Reading an antibody interface through its mutants

Target, a DUF2007 domain-containing protein from Bacteroidota: MKNSDEITLLYTCSEIDAQVIKDMLEENQIGAMVINSMNSGLVAGFSGGLQGIESKVFVAEKDIDKAKEILEEFKNSLSTES

Starting antibody Fv: VH: DVQLQESGPSLVKPSQTLSLTCSVTGDSKSLDLLSWIRKFPGNRLEYMGFVTKSNLVYYNPSLKSRISITRDTSKNQYYLDLNSVTTEDTATYYCANNQFDYWGQGTLVTVSA VL: DIVLTQSPATLSVTPGNSVSLSCRASQSVGQDLHWYQQKSHESPRLLIKYASELESGIPSRFSGSGSGTDFTLSINSVETEDFGMYFCQQAQDIPLTFGGGTKLEIK

Antibody residues are marked HC (heavy chain) or LC (light chain) and numbered sequentially along each chain. Unmarked residues belong to the target. Every structure here is modelled, and every gain, loss or tie is a computed estimate rather than a measurement.

The site spans target strands and neighbouring loops. In CDR-H2, HC Leu56 sits among Ile7, Gly31, Ala32 and Val59, while HC Val57 pairs its backbone with those of Asp5 and Ile7. HC Tyr58 rests on Ile7, and HC Leu33 and HC Phe50 meet Met33. In CDR-L3, LC Asp93 forms a salt bridge with Lys56, and LC Ile94 touches the target's Phe58. Each mutant is built on and compared with the current lead, initially this starting antibody.

What happens when CDR-H2 takes HC Asn55Leu, HC Leu56Tyr, HC Tyr58Trp and HC Tyr59Gln together?

Result: The mutant ranks worse. It adopts a different pose, in which HC Tyr56 keeps Ile7 and Gly31 but trades Ala32 and Val59 for Ala60. HC Trp58 still meets Ile7, while HC positions 55 and 59 lose their faint contacts. The larger rings may fit poorly, but no single substitution can be blamed.

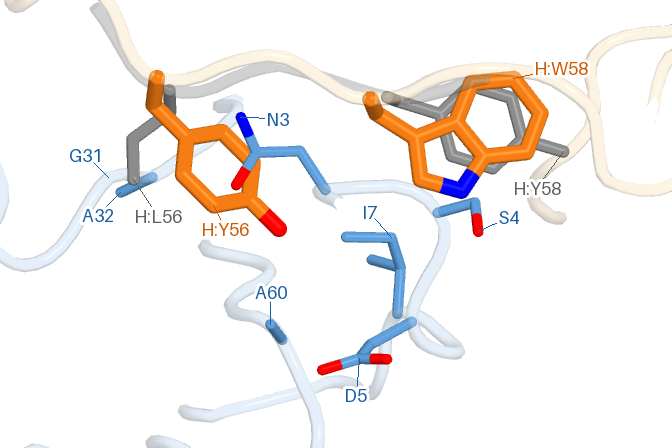
HC Leu56Tyr and HC Tyr58Trp near Ile7, Gly31 and Ala60, with the old antibody laid onto the new pose; old side chains are gray, new ones orange and target residues blue. Throughout, dashed lines are the polar contacts of just the one model drawn; the text counts only contacts that most of the models share.

How does HC Val57Tyr fare alongside LC Gly30Asn?

Result: Predicted binding is far weaker. The model cannot place the antibody with confidence. LC Gly30 has no steady contact to lose, whereas HC Val57 pairs with the target backbone and lies against Asp5 and Glu6. Valine favors an extended backbone, and a bulky tyrosine may disturb the pairing, though it is not tested alone.

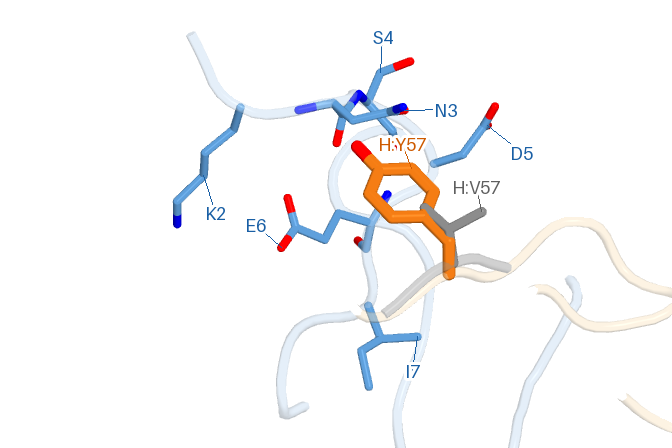
HC Val57Tyr beside Asp5, Glu6 and Ile7, with the mutant laid onto the earlier pose.

What does HC Leu56Ile do on its own?

Result: It is predicted to impair binding severely. No reliable pose emerges. Isoleucine matches leucine in size and hydrophobicity but branches closer to the backbone, so the niche formed by Ile7, Gly31, Ala32 and Val59 appears to select for shape.

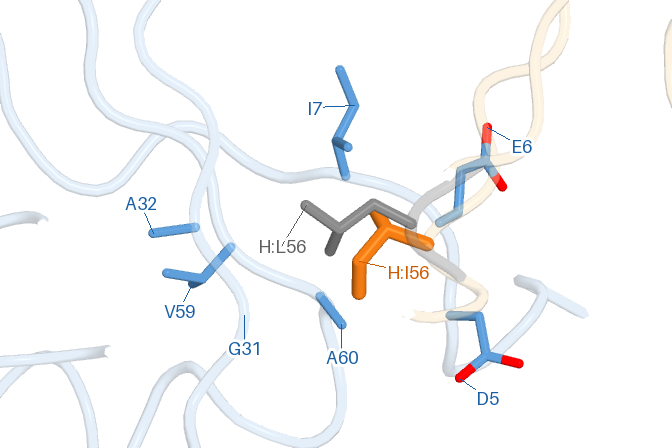
HC Leu56Ile among Ile7, Gly31, Ala32 and Val59, superposed on the earlier pose.

And the smaller side chain of HC Leu56Val?

Result: This mutant ranks far worse. Its placement is again uncertain. Valine shares isoleucine's early branch and is shorter, so it probably cannot reproduce leucine's fit against Ile7 and Val59.

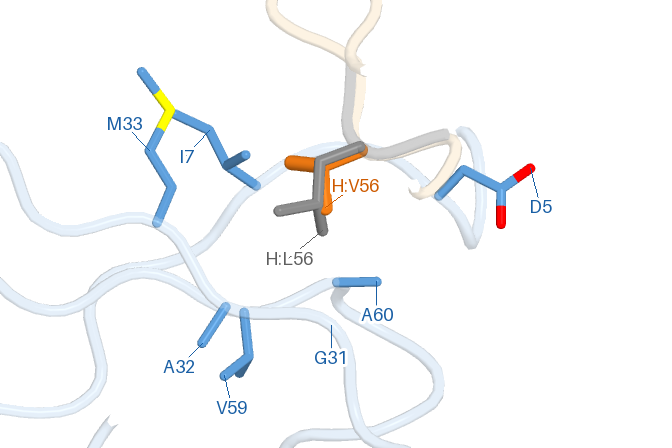
HC Leu56Val near Ile7, Ala32 and Val59, superposed on the earlier pose.

What comes of combining HC Leu56Phe with LC Asp32Asn, LC Asp93Glu and LC Ile94Pro?

Result: The mutant is less likely to bind, by the model. There is no dependable pose to inspect. The substitutions alter the residue in the niche, a light touch on Asn36, the salt bridge to Lys56 and the contact with the target's Phe58, and their effects cannot be separated.

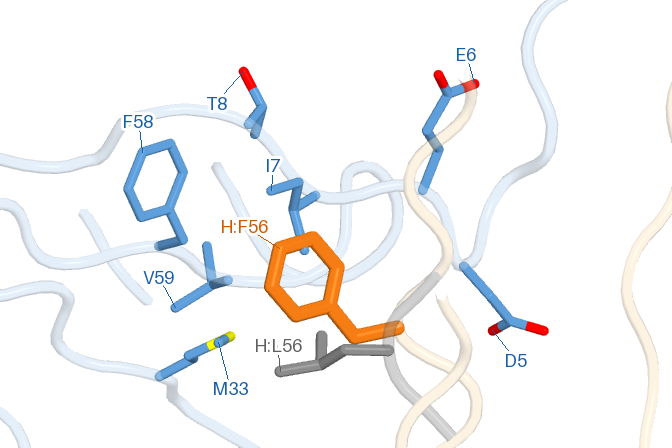
HC Leu56Phe near Ile7, Met33 and Val59, with the mutant laid onto the earlier pose.

What is the effect of HC Tyr59His with LC Gly30Leu?

Result: The ranking is essentially unchanged. HC Tyr59 only grazes Asn3 and Glu6, whereas histidine packs against Glu6 and hydrogen-bonds to it, and LC Leu30 reaches Met38. As the pose shifts, HC Leu56 picks up Met33 and HC Val57 stops packing against Glu6. New contacts need not add up to a gain, and the starting antibody remains the current lead.

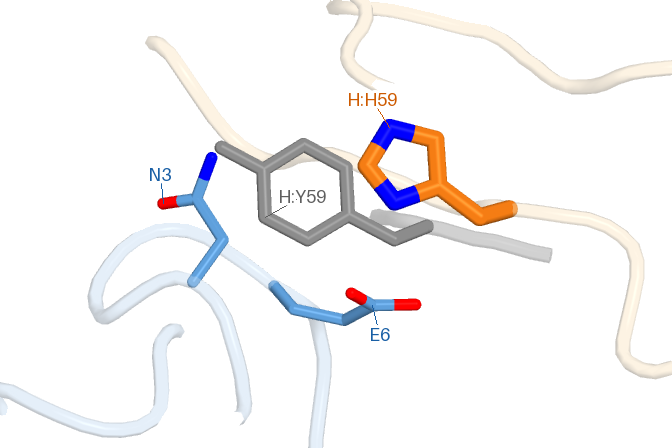
HC Tyr59His beside Asn3 and Glu6.

How does the model respond to HC Asn98Phe with LC Ser28Leu?

Result: The mutant is predicted to bind more tightly. In CDR-H3, HC Asn98 makes no steady contact, but phenylalanine reaches Met33, whose flexible, sulfur-containing side chain suits an aromatic partner. The pose shifts, and LC Asp32 now lies against Ser37 and hydrogen-bonds to the Met38 backbone. LC position 28 has no steady contact before or after, so the new ring is the likelier cause, though this is an inference. Both substitutions are carried into the current lead.

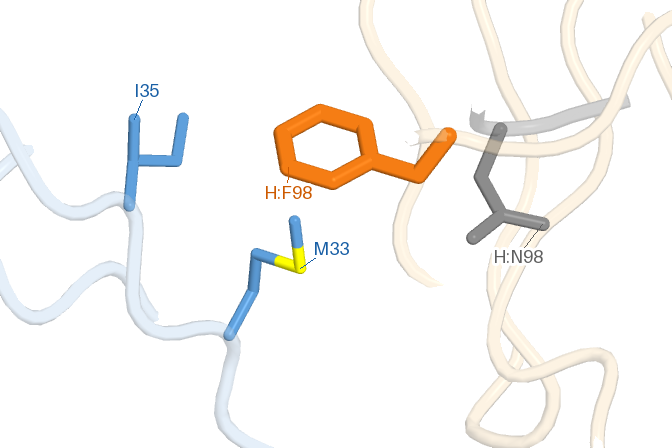
HC Asn98Phe next to Met33 and Ile35.

On this background, what about HC Val57Tyr with LC Tyr50Ile?

Result: The pair ranks far worse. The model settles on no convincing pose. LC Tyr50 in CDR-L2 covers Met38 in the current lead, so removing its ring may contribute. Still, both mutants with HC Tyr57 fare badly with different partners, which casts suspicion on that tyrosine.

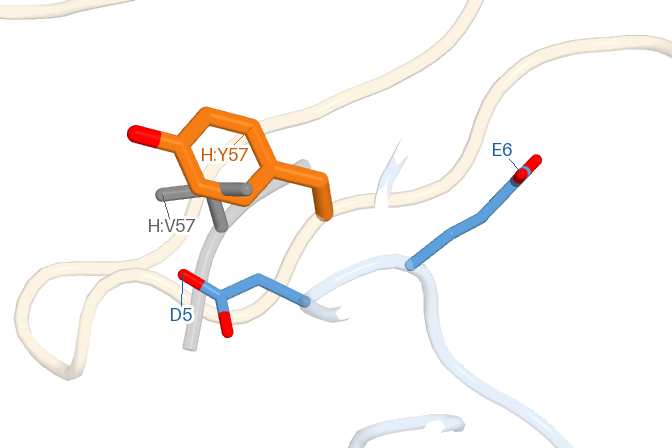
HC Val57Tyr beside Asp5 and Glu6.

What does LC Asp32Asn do by itself?

Result: It is predicted to weaken binding. Asparagine stays against Ser37 but loses both the packing with Met38 and the hydrogen bond to its backbone. LC Gln92 also loses its bond to Asn39. A charged carboxylate is a stronger acceptor than an amide, which may matter in this particular setting.

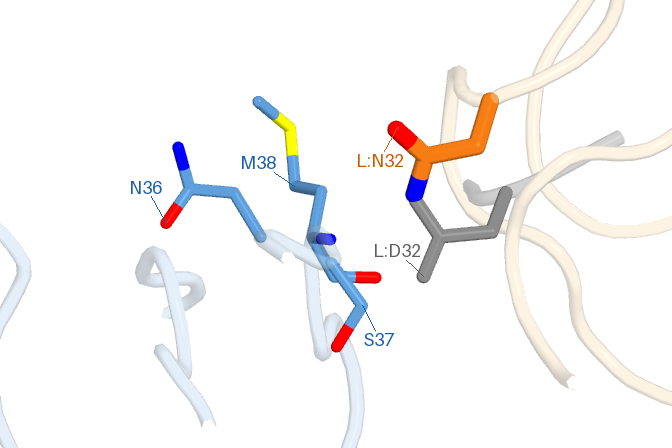
LC Asp32Asn near Asn36, Ser37 and Met38.

How does a polar side chain fare in HC Leu56Gln?

Result: The mutant is far less likely to bind, by the model. It has no trustworthy pose. Glutamine is close to leucine in size, but its amide would presumably give up water for a largely nonpolar niche with little to offer in return.

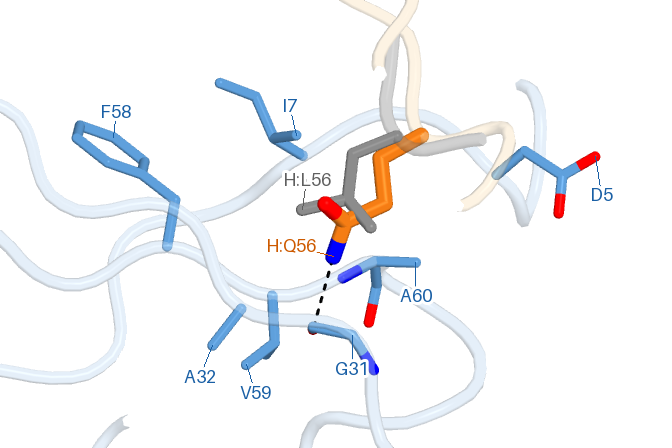
HC Leu56Gln near Ile7, Gly31, Ala32 and Val59.

What if that side chain is trimmed to a methyl group, as in HC Leu56Ala?

Result: Predicted binding drops sharply. Alanine touches only Ala60, giving up leucine's contacts with Ile7, Gly31, Ala32 and Val59. Further away, HC Phe98 leaves Met33 and LC Gln92 loses its bond to Asn39. This suggests that leucine helps seat the rest of the interface.

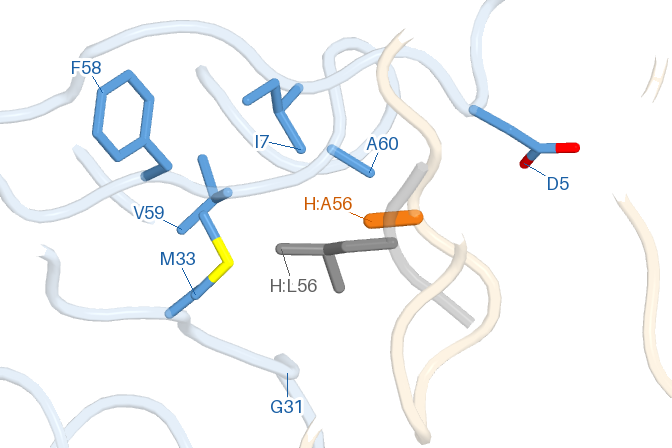
HC Leu56Ala near Ile7, Val59 and Ala60.

What follows from HC Tyr58Glu together with LC Asp93Trp?

Result: The mutant probably ranks worse. HC Glu58 still lies on Ile7, and LC Ile94 gains contact with the target's Phe58. In the current lead LC Asp93 only brushes Lys56, and tryptophan does the same. A charge beside nonpolar Ile7 may be costly, but the contacts do not settle the matter.

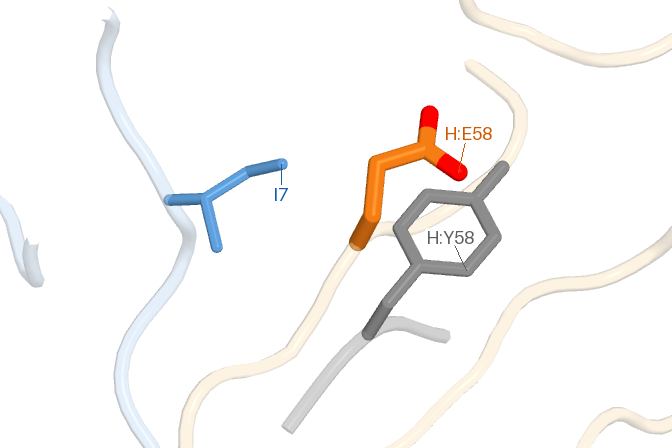
HC Tyr58Glu beside Ile7.

What is the effect of removing a hydroxyl with HC Tyr58Phe?

Result: The substitution is predicted to improve binding. Both rings rest on Ile7, so the contacts alone do not explain the gain. Plausibly a wholly nonpolar ring suits isoleucine better, since the hydroxyl makes no hydrogen bond to the target. This mutant becomes the current lead.

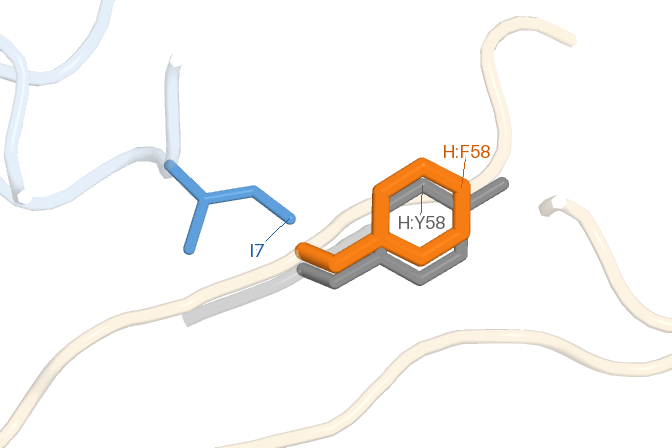
HC Tyr58Phe beside Ile7.

How do HC Leu33Val, HC Ser54Gln, LC Asp32Asn and LC Gln92Leu behave as a set?

Result: Together they rank better. HC Val33 keeps the contact with Met33, the longer HC Gln54 settles against Gly31 where serine hardly reaches, and HC Phe98 extends its packing to Ile35. LC Leu92 gives up glutamine's hydrogen bonds to Ser37 and Asn39, and LC Gln31 loses its backbone bond to Met38.

LC Asn32 now keeps the hydrogen bond to the Met38 backbone that it loses as a lone substitution, so its behaviour seems to depend on its surroundings. Added packing may outweigh the lost bonds, but the credit belongs to the set, and all four enter the current lead.

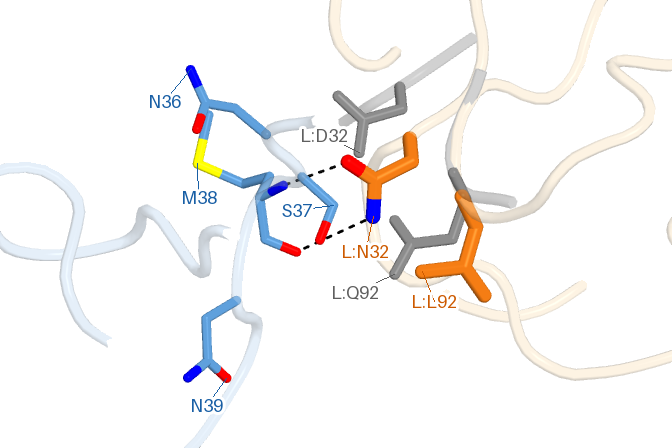
LC Asp32Asn and LC Gln92Leu near Ser37, Met38 and Asn39.

What happens when HC Leu56Ile is paired with LC Tyr50His?

Result: The mutant is predicted to bind much more weakly. Isoleucine touches the same residues as leucine, and histidine still meets Met38, so the contacts leave the drop unexplained. HC Leu56Ile is damaging alone in the starting antibody, making it the main suspect, although the smaller, more polar LC His50 may contribute.

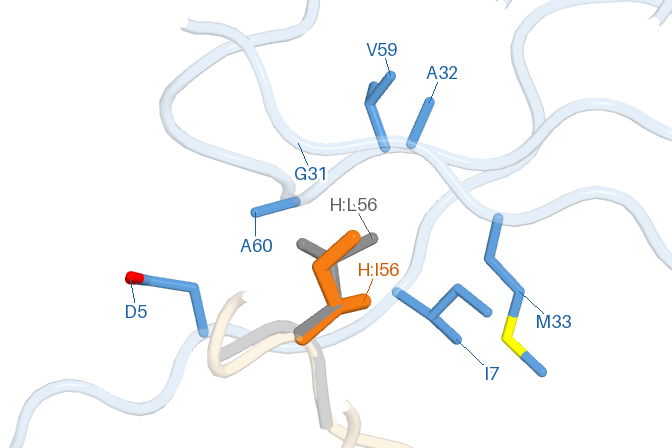
HC Leu56Ile among Ile7, Gly31, Ala32 and Val59.

How does HC Phe50Trp fare with HC Phe58Tyr?

Result: The combination ranks far worse. HC Trp50 keeps Met33 and also reaches Ile7, on which HC Tyr58 still rests. Restoring the hydroxyl undoes an earlier gain, and the larger tryptophan may crowd the area, but their shares of the loss are unknown.

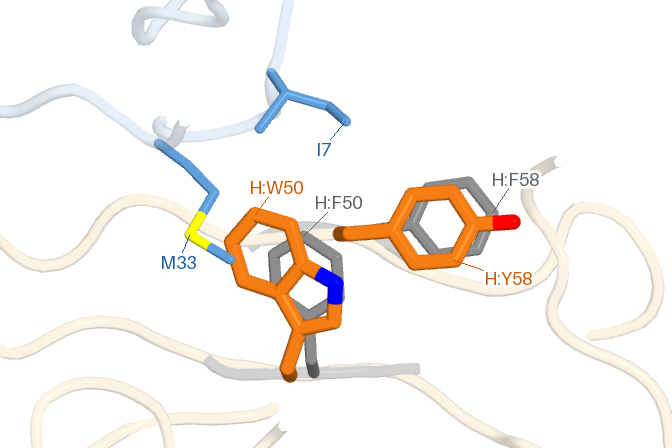
HC Phe50Trp and HC Phe58Tyr against Ile7 and Met33.

What does introducing a negative charge with HC Asn55Asp do?

Result: Predicted binding stays about the same. Either side chain only skims Asp5, probably too loosely for the like charges to matter much. The substitution is not kept.

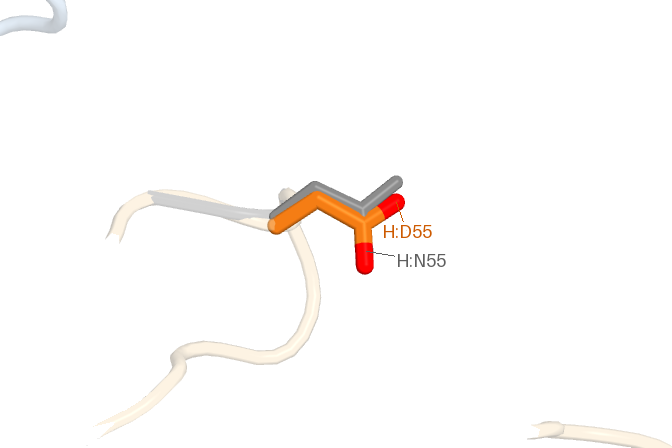
HC Asn55Asp, with no target residue close enough to be drawn.

The best design overall ranks far better than the starting antibody and has a confidently predicted interface. It carries HC Leu33Val, HC Ser54Gln, HC Tyr58Phe and HC Asn98Phe, with LC Ser28Leu, LC Asp32Asn and LC Gln92Leu.

Final antibody Fv: VH: DVQLQESGPSLVKPSQTLSLTCSVTGDSKSLDVLSWIRKFPGNRLEYMGFVTKQNLVFYNPSLKSRISITRDTSKNQYYLDLNSVTTEDTATYYCANFQFDYWGQGTLVTVSA VL: DIVLTQSPATLSVTPGNSVSLSCRASQLVGQNLHWYQQKSHESPRLLIKYASELESGIPSRFSGSGSGTDFTLSINSVETEDFGMYFCQQALDIPLTFGGGTKLEIK

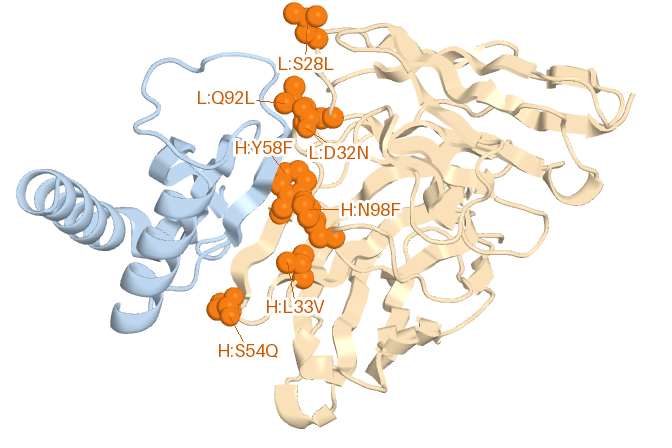
The final complex, with the target pale blue, the antibody pale orange and side chains that differ from the start as orange spheres.

For this target, the predictions favor closely fitted nonpolar side chains around a stretch of backbone pairing. The clearest preference is for HC Leu56 in the niche of Ile7, Gly31, Ala32 and Val59. Next to it, they favor keeping HC Val57 paired with Asp5 and Ile7, and phenylalanine over tyrosine at HC position 58.

The best design also covers Met33 with HC Val33, HC Phe50 and HC Phe98, and Ile35 with HC Phe98 and LC Ile94. At Met38 it offers the ring of LC Tyr50 and a hydrogen-bonding side chain at LC position 32, where the choice between aspartate and asparagine appears to depend on context.

The predictions argue most firmly against shortening HC Leu56, moving its branch or making it polar. On the weaker evidence of combined substitutions, they also disfavor aromatic rings at HC positions 56 and 57, tryptophan at HC positions 50 and 58, a charge against Ile7, and replacing LC Tyr50.